User: The target is a carrier domain-containing protein from Pseudonocardiaceae.

Target sequence: MPTPAFDSILLRHLRFAPDGQPLEPDASLRELGLDSMRSVELLFDLEDHYQVTLDEEALNAATFATPRSLYDAVLRAGGSESGALAS

Starting nanobody, numbered sequentially like the target: QVQLVESGGGLVQSGDSLRLSCTASGRSISGFTMGWYRQAPGKRRELVADINSGGIANYADSVKGRFTISRDNTKDTVYLQMNSLKPEDTAVYYCNALDEDAINMYWGKGTQVTVSS

In silico complex, binder last:
């Protein structure tokens, strides 16, 4: 389940994010204004925040389809909320 | 579906020039924004330059005036001409293809550029 910390990073890259409403975990990121160029910037912000690197199998349209699918890819790469703050 | 292969990296001295090439196979690059990113050890991968399907180029401030990106859609190839190279340009350089109509991105495996002082 995506966390508020994850959602705050994601929202920076969505052109049409709703004012004051939480992101639905299964909402279409493309319909919220994510495009390929923004997804590269989003990828780098997530990798920096969570201290992970997504491999090439994760860099596809299915991964970037929803908040849930993207968050799950971060977790599969070894990210965690505690790991993002600890070192 | 799209495979990107970089070439042209190597070891050079400060002030030298290099030309990187990236050739795509599987699909035409005509609908893609093509780009070059680089990653030095211990640093975040950063945009160096990109060029959209209409030929409009953008550059990172650190390379403006020294690097030139170009594309040849008939050969499905994108180039990075790197002039006046500096030691801080040392990195693995990655080719990137971004589909302008869908959320799909493709990366090459990278080519090492090393600039000695």
């Amino acid at each position: 389940m995506p966390t508020p910390a994850f959602d705050s990073i994601l929202l920076r890259h969505l052109r049409f994010a709703p004012d004051g409403q939480p992101l639905e975990p299964d909402a279409s990121l493309r319909e919220l204004g994510l495009d390929s160029m923004r997804s590269v910037e989003l990828l780098f912000d997530l990798e920096d925040h969570y201290q992970v690197t997504l491999d090439e199998e994760a860099l596809n349209a299915a991964t970037f389809a929803t908040p849930r699918s993207l968050y799950d890819a971060v977790l599969r790469a070894g990210g965690s909320e505690s790991g993002a703050l600890a070192s | 579906q799209v495979q990107l292969v970089e070439s042209g990296g190597g070891l050079v001295q400060s002030g030298d020039s290099l030309r990187l090439s990236c050739t795509a196979s599987g699909r035409s690059i005509s609908g893609f924004t093509m780009g070059w990113y680089r990653q030095a050890p211990g640093k975040r991968r950063e945009l160096v330059a990109d060029i959209n399907s209409g030929g409009i180029a953008n550059y990172a401030d650190s390379v403006k005036g020294r690097f030139t990106i170009s594309r040849d859609n008939t050969k499905d190839t994108v180039y990075l001409q790197m002039n006046s190279l500096k030691p801080e340009d040392t990195a693995v350089y990655y080719c990137n293809a971004l589909d302008e109509d869908a959320i799909n991105m493709y990366w090459g495996k990278g080519t090492q550029v090393t600039v000695s002082s």

Expert: Every structure and outcome here is a computed prediction, not a measurement.

User: The binder's Met105, in CDR3, packs against the target's Ser39, Val40, Leu59 and Phe64. Is the Met105Ile variant affinity-enhancing, affinity-reducing or neutral?

Expert: Affinity-enhancing, by prediction, so it becomes the current lead. Ile105 keeps those contacts and adds a backbone hydrogen bond with Leu59, while the binder's Ile103 gains contact with Ser39. A stiffer, branched side chain may steady the backbone against this largely hydrophobic patch.

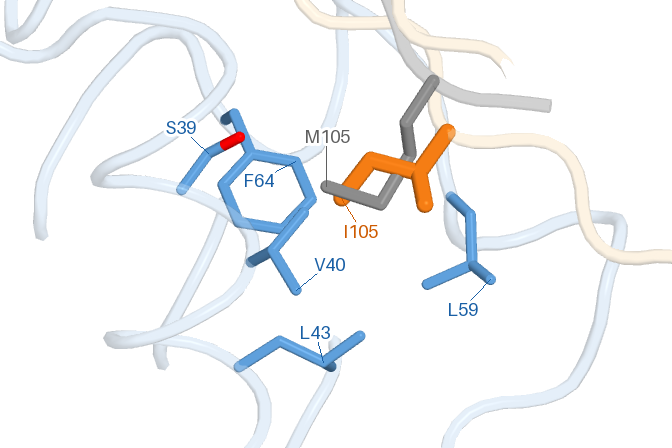
Met105Ile, with the old side chain gray, the new one orange, and target residues Ser39, Val40, Leu43, Leu59 and Phe64 blue. Throughout, dashed lines are the polar contacts of just the one model drawn; the text follows the consensus of the predictions, so the two can differ.

User: The binder's Ile103, also in CDR3, touches the target's Arg30, Leu34, Asp35, Ser39 and Phe64, and shares a backbone hydrogen bond with Ala61. Does Ile103Leu leave binding unchanged?

Expert: No, predicted binding drops sharply. The variant cannot be placed reliably on the target, so no contacts explain why. Perhaps the loop, as it stands, depends on isoleucine's shape.

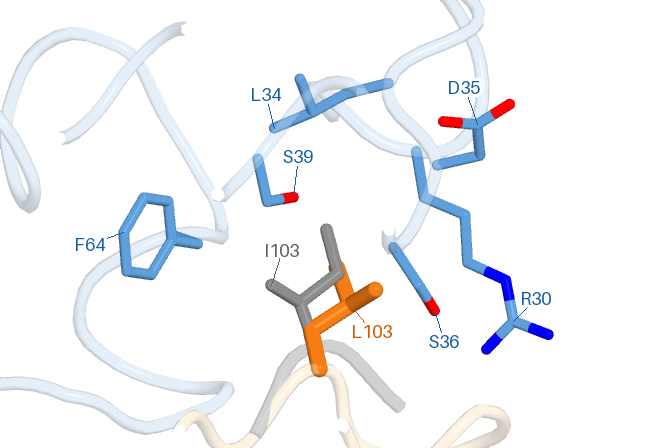
Ile103Leu with target residues Arg30, Leu34, Asp35, Ser39 and Phe64.

User: In CDR3, Asp101 makes a backbone hydrogen bond to the target's Arg30, and Ala102 grazes Arg30, Ser36 and Ala61. Give me a call on Asp101Asn with Ala102Met: keep, cut or indifferent?

Expert: Indifferent; modelled binding is about flat, and neither is carried forward. Asn101 retains the bond to Arg30, and Met102 makes a backbone hydrogen bond to Ser36. Such bonds may depend little on the side chain.

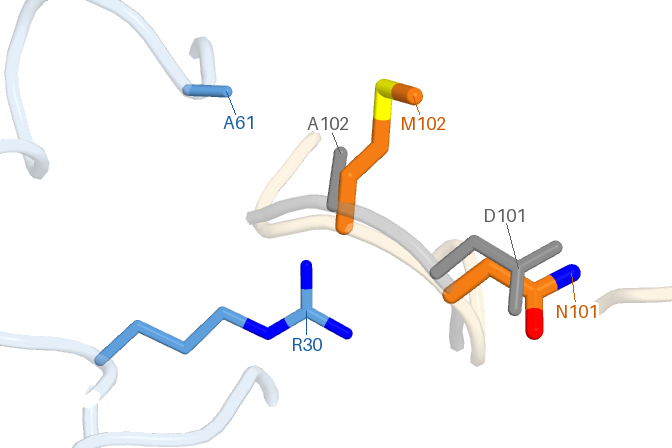
Asp101Asn and Ala102Met with target residues Arg30 and Ala61.

User: CDR3's Leu98 rests on the target's Ser36, Met37 and Val40, and Ile105 on Ser39, Val40, Leu59 and Phe64. With Leu98Phe and Ile105Asp, does the binder become less sticky?

Expert: Yes, it is predicted to be far less sticky, and no dependable complex emerges. Burying a charge at 105 could be costly, as could crowding a ring in at 98, but this variant cannot separate the two.

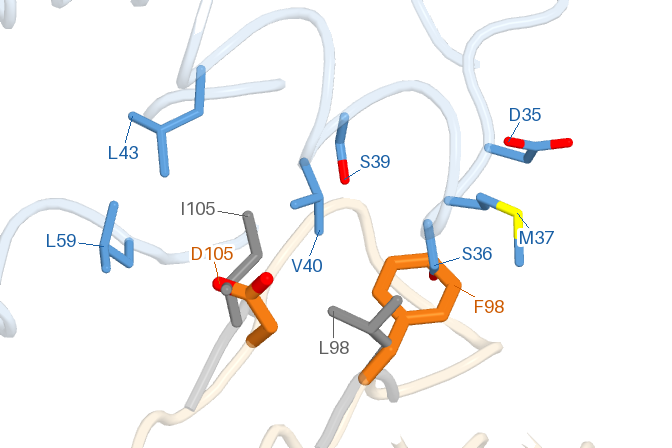
Leu98Phe and Ile105Asp, laid onto the current lead's pose, with target residues Ser36, Met37, Val40 and Leu59.

User: CDR3's Asp99 makes a backbone hydrogen bond to the target's Ser36, while Ala102 only brushes Arg30, Ser36 and Ala61. How would you classify Asp99Glu with Ala102Pro?

Expert: As affinity-enhancing in the predictions, and both join Ile105 in the current lead. Glu99 hardly meets Ser36, and Pro102 packs against Ala61. The binder's Glu100 now forms a salt bridge and a backbone hydrogen bond with Arg30 and touches Asp35. Meanwhile, Asp101 loses its bond to Arg30, and Ile103 leaves Ser39 and Phe64. The pair seems to reshape the loop in Glu100's favor, though neither substitution can be credited alone.

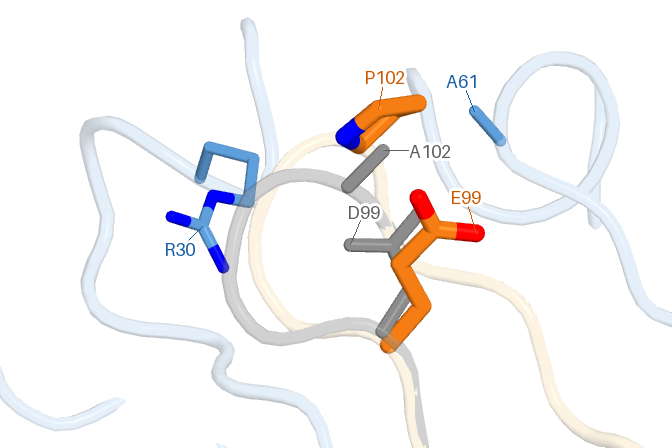
Asp99Glu and Ala102Pro with target residues Arg30 and Ala61.

User: The binder's Asp101 now just skims the target's Arg30. Ile103 contacts Arg30, Leu34, Asp35 and Ser36, with its backbone bonded to Ala61. Do Asp101Ala and Ile103Trp leave binding unchanged?

Expert: No, computed binding falls steeply. Ala101 has no lasting contact, and Trp103 keeps the backbone bond but lies on Ala61 and Phe64. The binder's Glu100 loses packing on Asp35 and Ser36, and a hydrogen bond to Ser36's backbone. The large ring may displace the loop, although losing Asp101 could also matter.

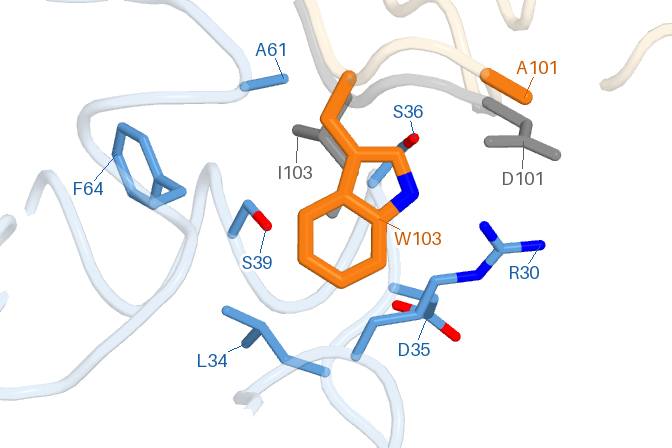
Asp101Ala and Ile103Trp with target residues Arg30, Asp35, Ser36, Ala61 and Phe64.

User: Thr33, in the binder's CDR1, has no consistent contact with the target. Keep, cut or indifferent on Thr33Met?

Expert: Indifferent; expected binding hardly moves, so Thr33 stays. Met33 reaches the target's Met37, but this contact is probably too peripheral to add much.

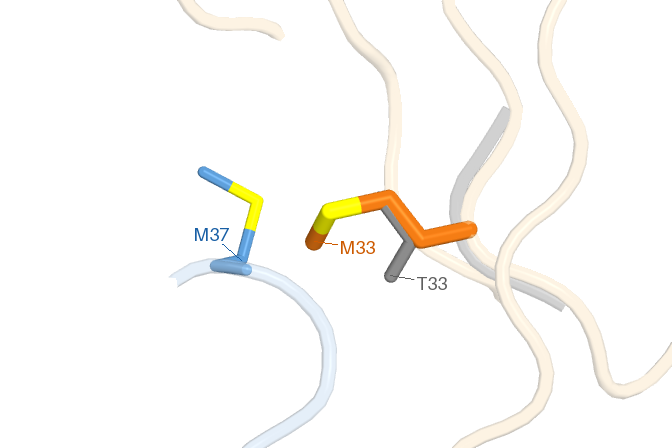
Thr33Met with the target's Met37.

User: The binder's Leu98 sits against Ser36, Met37 and Val40 on a target helix. Does Leu98Trp make the binder less sticky?

Expert: Yes, much less sticky by prediction. Trp98 keeps Ser36 and Met37 but loses Val40. The binder's Glu99 gains a backbone hydrogen bond to Ser36, yet Glu100 trades packing on Asp35 for a close approach of like charges. Pro102 also leaves Ala61, and Ile103 leaves Leu34. The ring apparently fits poorly and shifts CDR3.

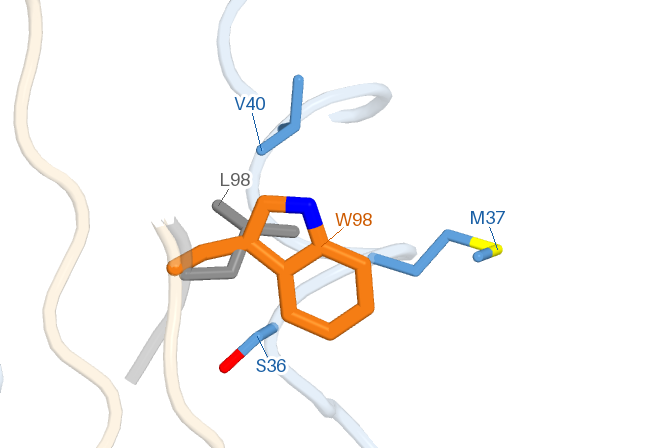
Leu98Trp with target residues Ser36, Met37 and Val40.

User: The binder's Ile105 touches the target's Ser39, Val40, Leu59 and Phe64, with a backbone hydrogen bond to Leu59. Is Ile105Phe enhancing, reducing or neutral for affinity?

Expert: Strongly affinity-reducing, as modelled. Phe105 keeps the packing and also reaches Leu43, but the backbone bond disappears. The binder's Ile103 loses Leu34, and its Asn104 loses Asn60. The extra bulk likely props the loop away from the target.

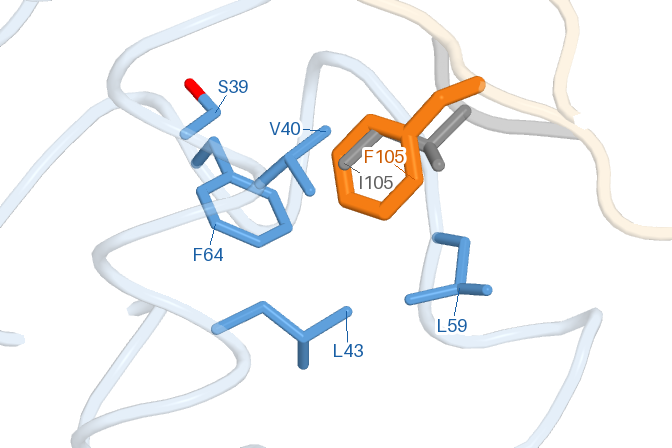
Ile105Phe with target residues Ser39, Val40, Leu43, Leu59 and Phe64.

User: CDR3's Glu100 has a salt bridge and backbone hydrogen bond with the target's Arg30, packs on Asp35 and Ser36, and hydrogen-bonds to Ser36's side chain and backbone. Is binding unchanged by Glu100Arg?

Expert: No, it is predicted to go down a long way. Arg100 retains only a glancing contact with Ser36, and the binder's Ile103 loses Leu34. Arginine cannot accept hydrogen bonds as the carboxylate does, and probably repels Arg30.

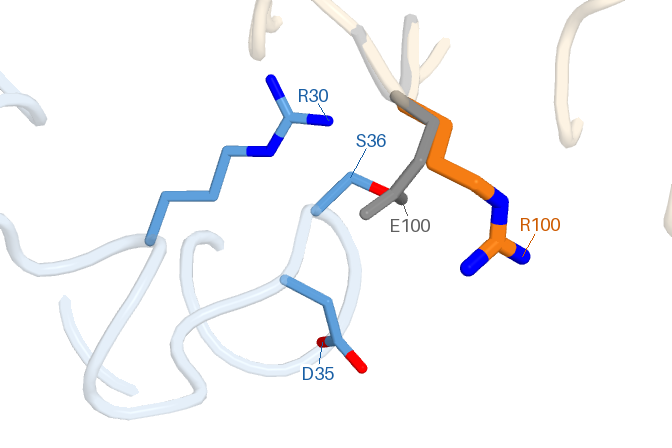
Glu100Arg with target residues Arg30, Asp35 and Ser36.

User: CDR3's Asn104 lies against Asn60 in a target loop. What is your call on Asn104Ser?

Expert: Cut; predicted binding worsens. Ser104 only brushes the target's Leu59, Asn60 and Ala61, so it is probably too short to replace asparagine's packing.

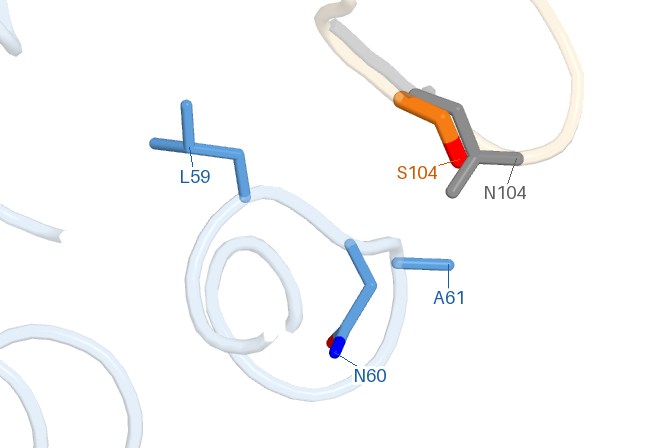
Asn104Ser with target residues Leu59, Asn60 and Ala61.

User: Back to the binder's Glu100, which engages the target's Arg30, Asp35 and Ser36. With Glu100His, does the binder become less sticky?

Expert: Yes, modelled binding is weaker. His100 still touches and hydrogen-bonds to Ser36, but loses Arg30 and Asp35, and the binder's Ile103 again leaves Leu34. A mostly neutral ring that preserves part of the network may explain why it costs less than arginine.

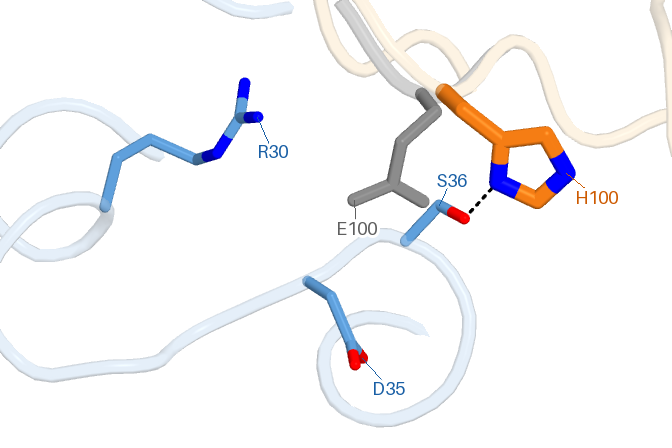
Glu100His with target residues Arg30, Asp35 and Ser36.

User: The binder's Pro102 rests on the target's Ala61, and Ile105 on Ser39, Val40, Leu59 and Phe64. Classify the variant with Pro102Tyr and Ile105Thr.

Expert: Heavily affinity-reducing by prediction, with no trustworthy bound arrangement to inspect. Removing proline may loosen the loop, and threonine brings a smaller, polar side chain to a hydrophobic patch. Either or both could be responsible.

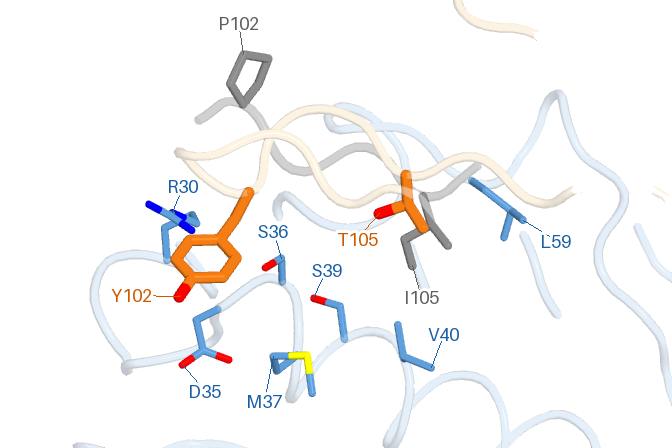
Pro102Tyr and Ile105Thr, laid onto the current lead's pose, with target residues Arg30, Ser36, Ser39, Val40 and Leu59.

User: Ile105Val trims one carbon from the binder residue that meets the target's Ser39, Val40, Leu59 and Phe64. Does that leave binding unchanged?

Expert: No, computed binding goes down greatly. Val105 keeps the backbone bond and the other packing but loses Ser39, while the binder's Ile103 gains Phe64. Valine may underfill the site, though the contact changes are modest for so large a drop.

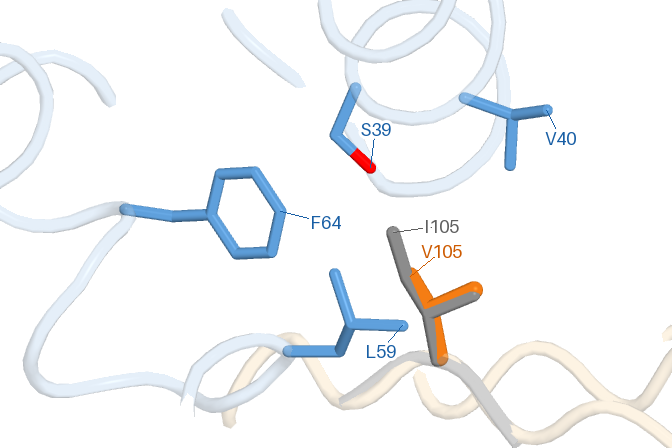
Ile105Val with target residues Ser39, Val40, Leu59 and Phe64.

User: The binder's Glu99 makes only faint contact with the target's Ser36. Keep, cut or indifferent on Glu99Tyr?

Expert: Cut; binding is expected to worsen. Tyr99 meets Ser36 just as faintly, and the binder's Asn104 loses Asn60. Direct contacts explain little, so the effect may come through loop shape or lost charge.

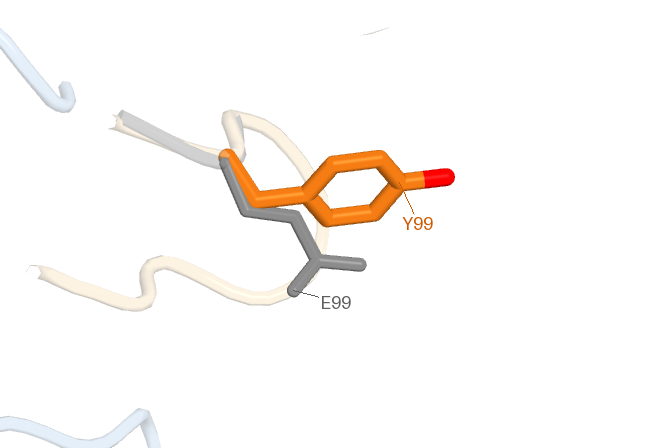
Glu99Tyr, with no target residue close enough to be drawn.

User: The binder's Ile103 packs on the target's Arg30, Leu34, Asp35 and Ser36 and bonds to Ala61's backbone. Does Ile103Tyr make the binder less sticky?

Expert: Yes, far less sticky in the predictions. Tyr103 keeps the backbone bond, packs instead on Ser39, Ala61 and Phe64, and hydrogen-bonds to Ser39. However, the binder's Glu100 loses packing on Asp35 and Ser36, and its framework Arg44 loses Phe44. As with tryptophan, a large ring seems to unsettle neighboring contacts.

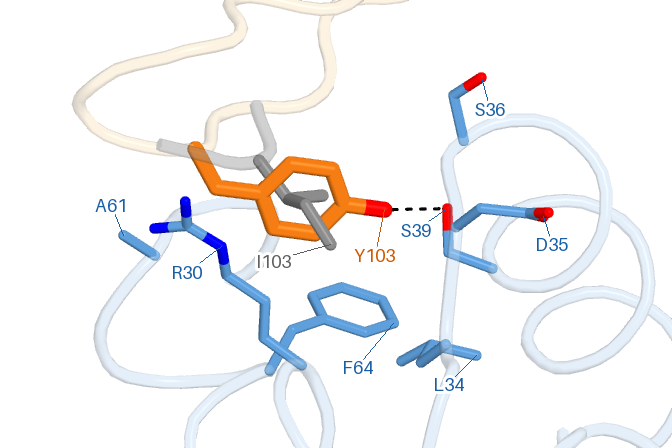
Ile103Tyr with target residues Arg30, Asp35, Ser36, Ser39, Ala61 and Phe64.

User: Take the binder's Leu98 again, on the target's Ser36, Met37 and Val40. Is Leu98Met affinity-enhancing, affinity-reducing or neutral?

Expert: Sharply affinity-reducing, as computed. Met98 touches the same residues, so the contacts do not account for it. Leucine's compact branch may fit more snugly than a flexible chain.

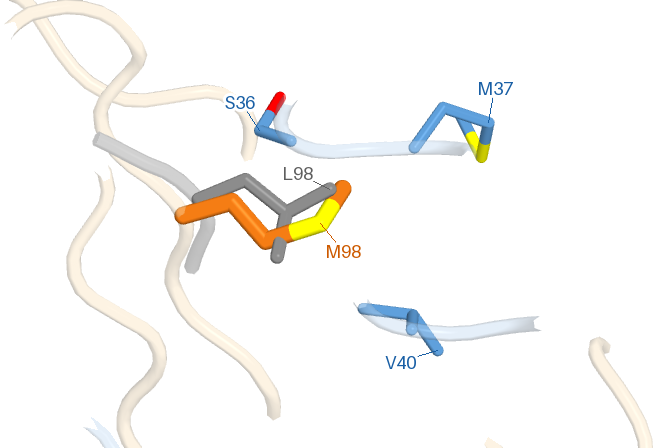
Leu98Met with target residues Ser36, Met37 and Val40.

User: Asp50, in the binder's CDR2, grazes the target's Met37. Does Asp50Ile leave binding unchanged?

Expert: Yes, predicted binding is about the same, and Asp50 stays. Ile50 packs against Met37, but as with Met33, extra hydrophobic contact there seems to offer little.

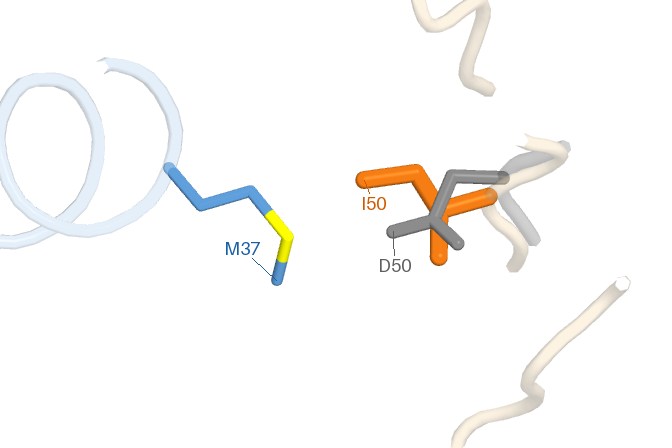
Asp50Ile with the target's Met37.

User: In the current lead, Ile103 still contacts the target's Arg30, Leu34, Asp35 and Ser36, with the backbone bond to Ala61. What is your call on Ile103Leu here?

Expert: Keep; predicted binding improves, making this the current lead. Leu103 retains the backbone bond and packs on Ser36, Asn60, Ala61 and Phe64, while the binder's Pro102 loses Ala61 and its Asn104 loses Asn60. The same substitution fared far worse before Glu99 and Pro102 were present. Together they presumably arrange the loop so that leucine can reach Phe64 without an aromatic ring's bulk.

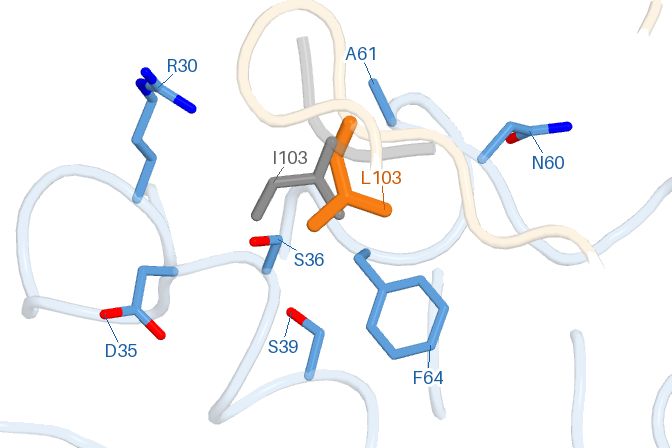
Ile103Leu with target residues Arg30, Ser36, Asn60, Ala61 and Phe64.

User: Which design is best overall?

Expert: The one carrying Asp99Glu, Ala102Pro, Ile103Leu and Met105Ile. It is predicted to bind far better than the starting nanobody, with a confidently modelled interface.

Final sequence: QVQLVESGGGLVQSGDSLRLSCTASGRSISGFTMGWYRQAPGKRRELVADINSGGIANYADSVKGRFTISRDNTKDTVYLQMNSLKPEDTAVYYCNALEEDPLNIYWGKGTQVTVSS

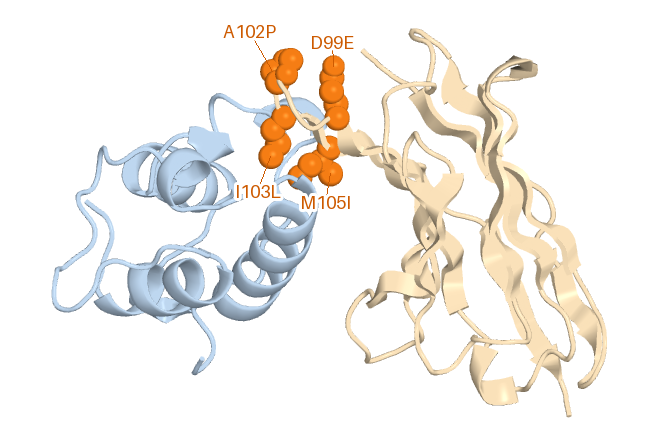
The final complex, with the target pale blue, the binder pale orange, and side chains that differ from the start as orange spheres.

User: What does this target want from a binder?

Expert: The predictions favor closely fitted aliphatic side chains in CDR3. The binder's Leu98 covers the target's Ser36, Met37 and Val40. Ile105 fills the patch formed by Ser39, Val40, Leu59 and Phe64, and leucine suits 103 provided Glu99 and Pro102 are present. The backbones at 103 and 105 hydrogen-bond to the target's Ala61 and Leu59.

They also favor acidic residues near the target's Arg30. In the final design, the binder's Glu100 hydrogen-bonds to Ser36 and makes a backbone bond to Arg30, while Asp101 supplies the salt bridge. In the framework, the binder's Tyr37, Arg44, Arg45 and Trp107 pack around the target's Phe44, and Arg44 pairs with the target's Asp45, though these positions were never varied.

The predictions argue against aromatic rings at binder positions 98, 99, 103 and 105, and against arginine or histidine at 100. Even the conservative Met98, Ser104 and Val105 are disfavored, and extra packing on the target's Met37 from position 33 or 50 brings no clear predicted gain.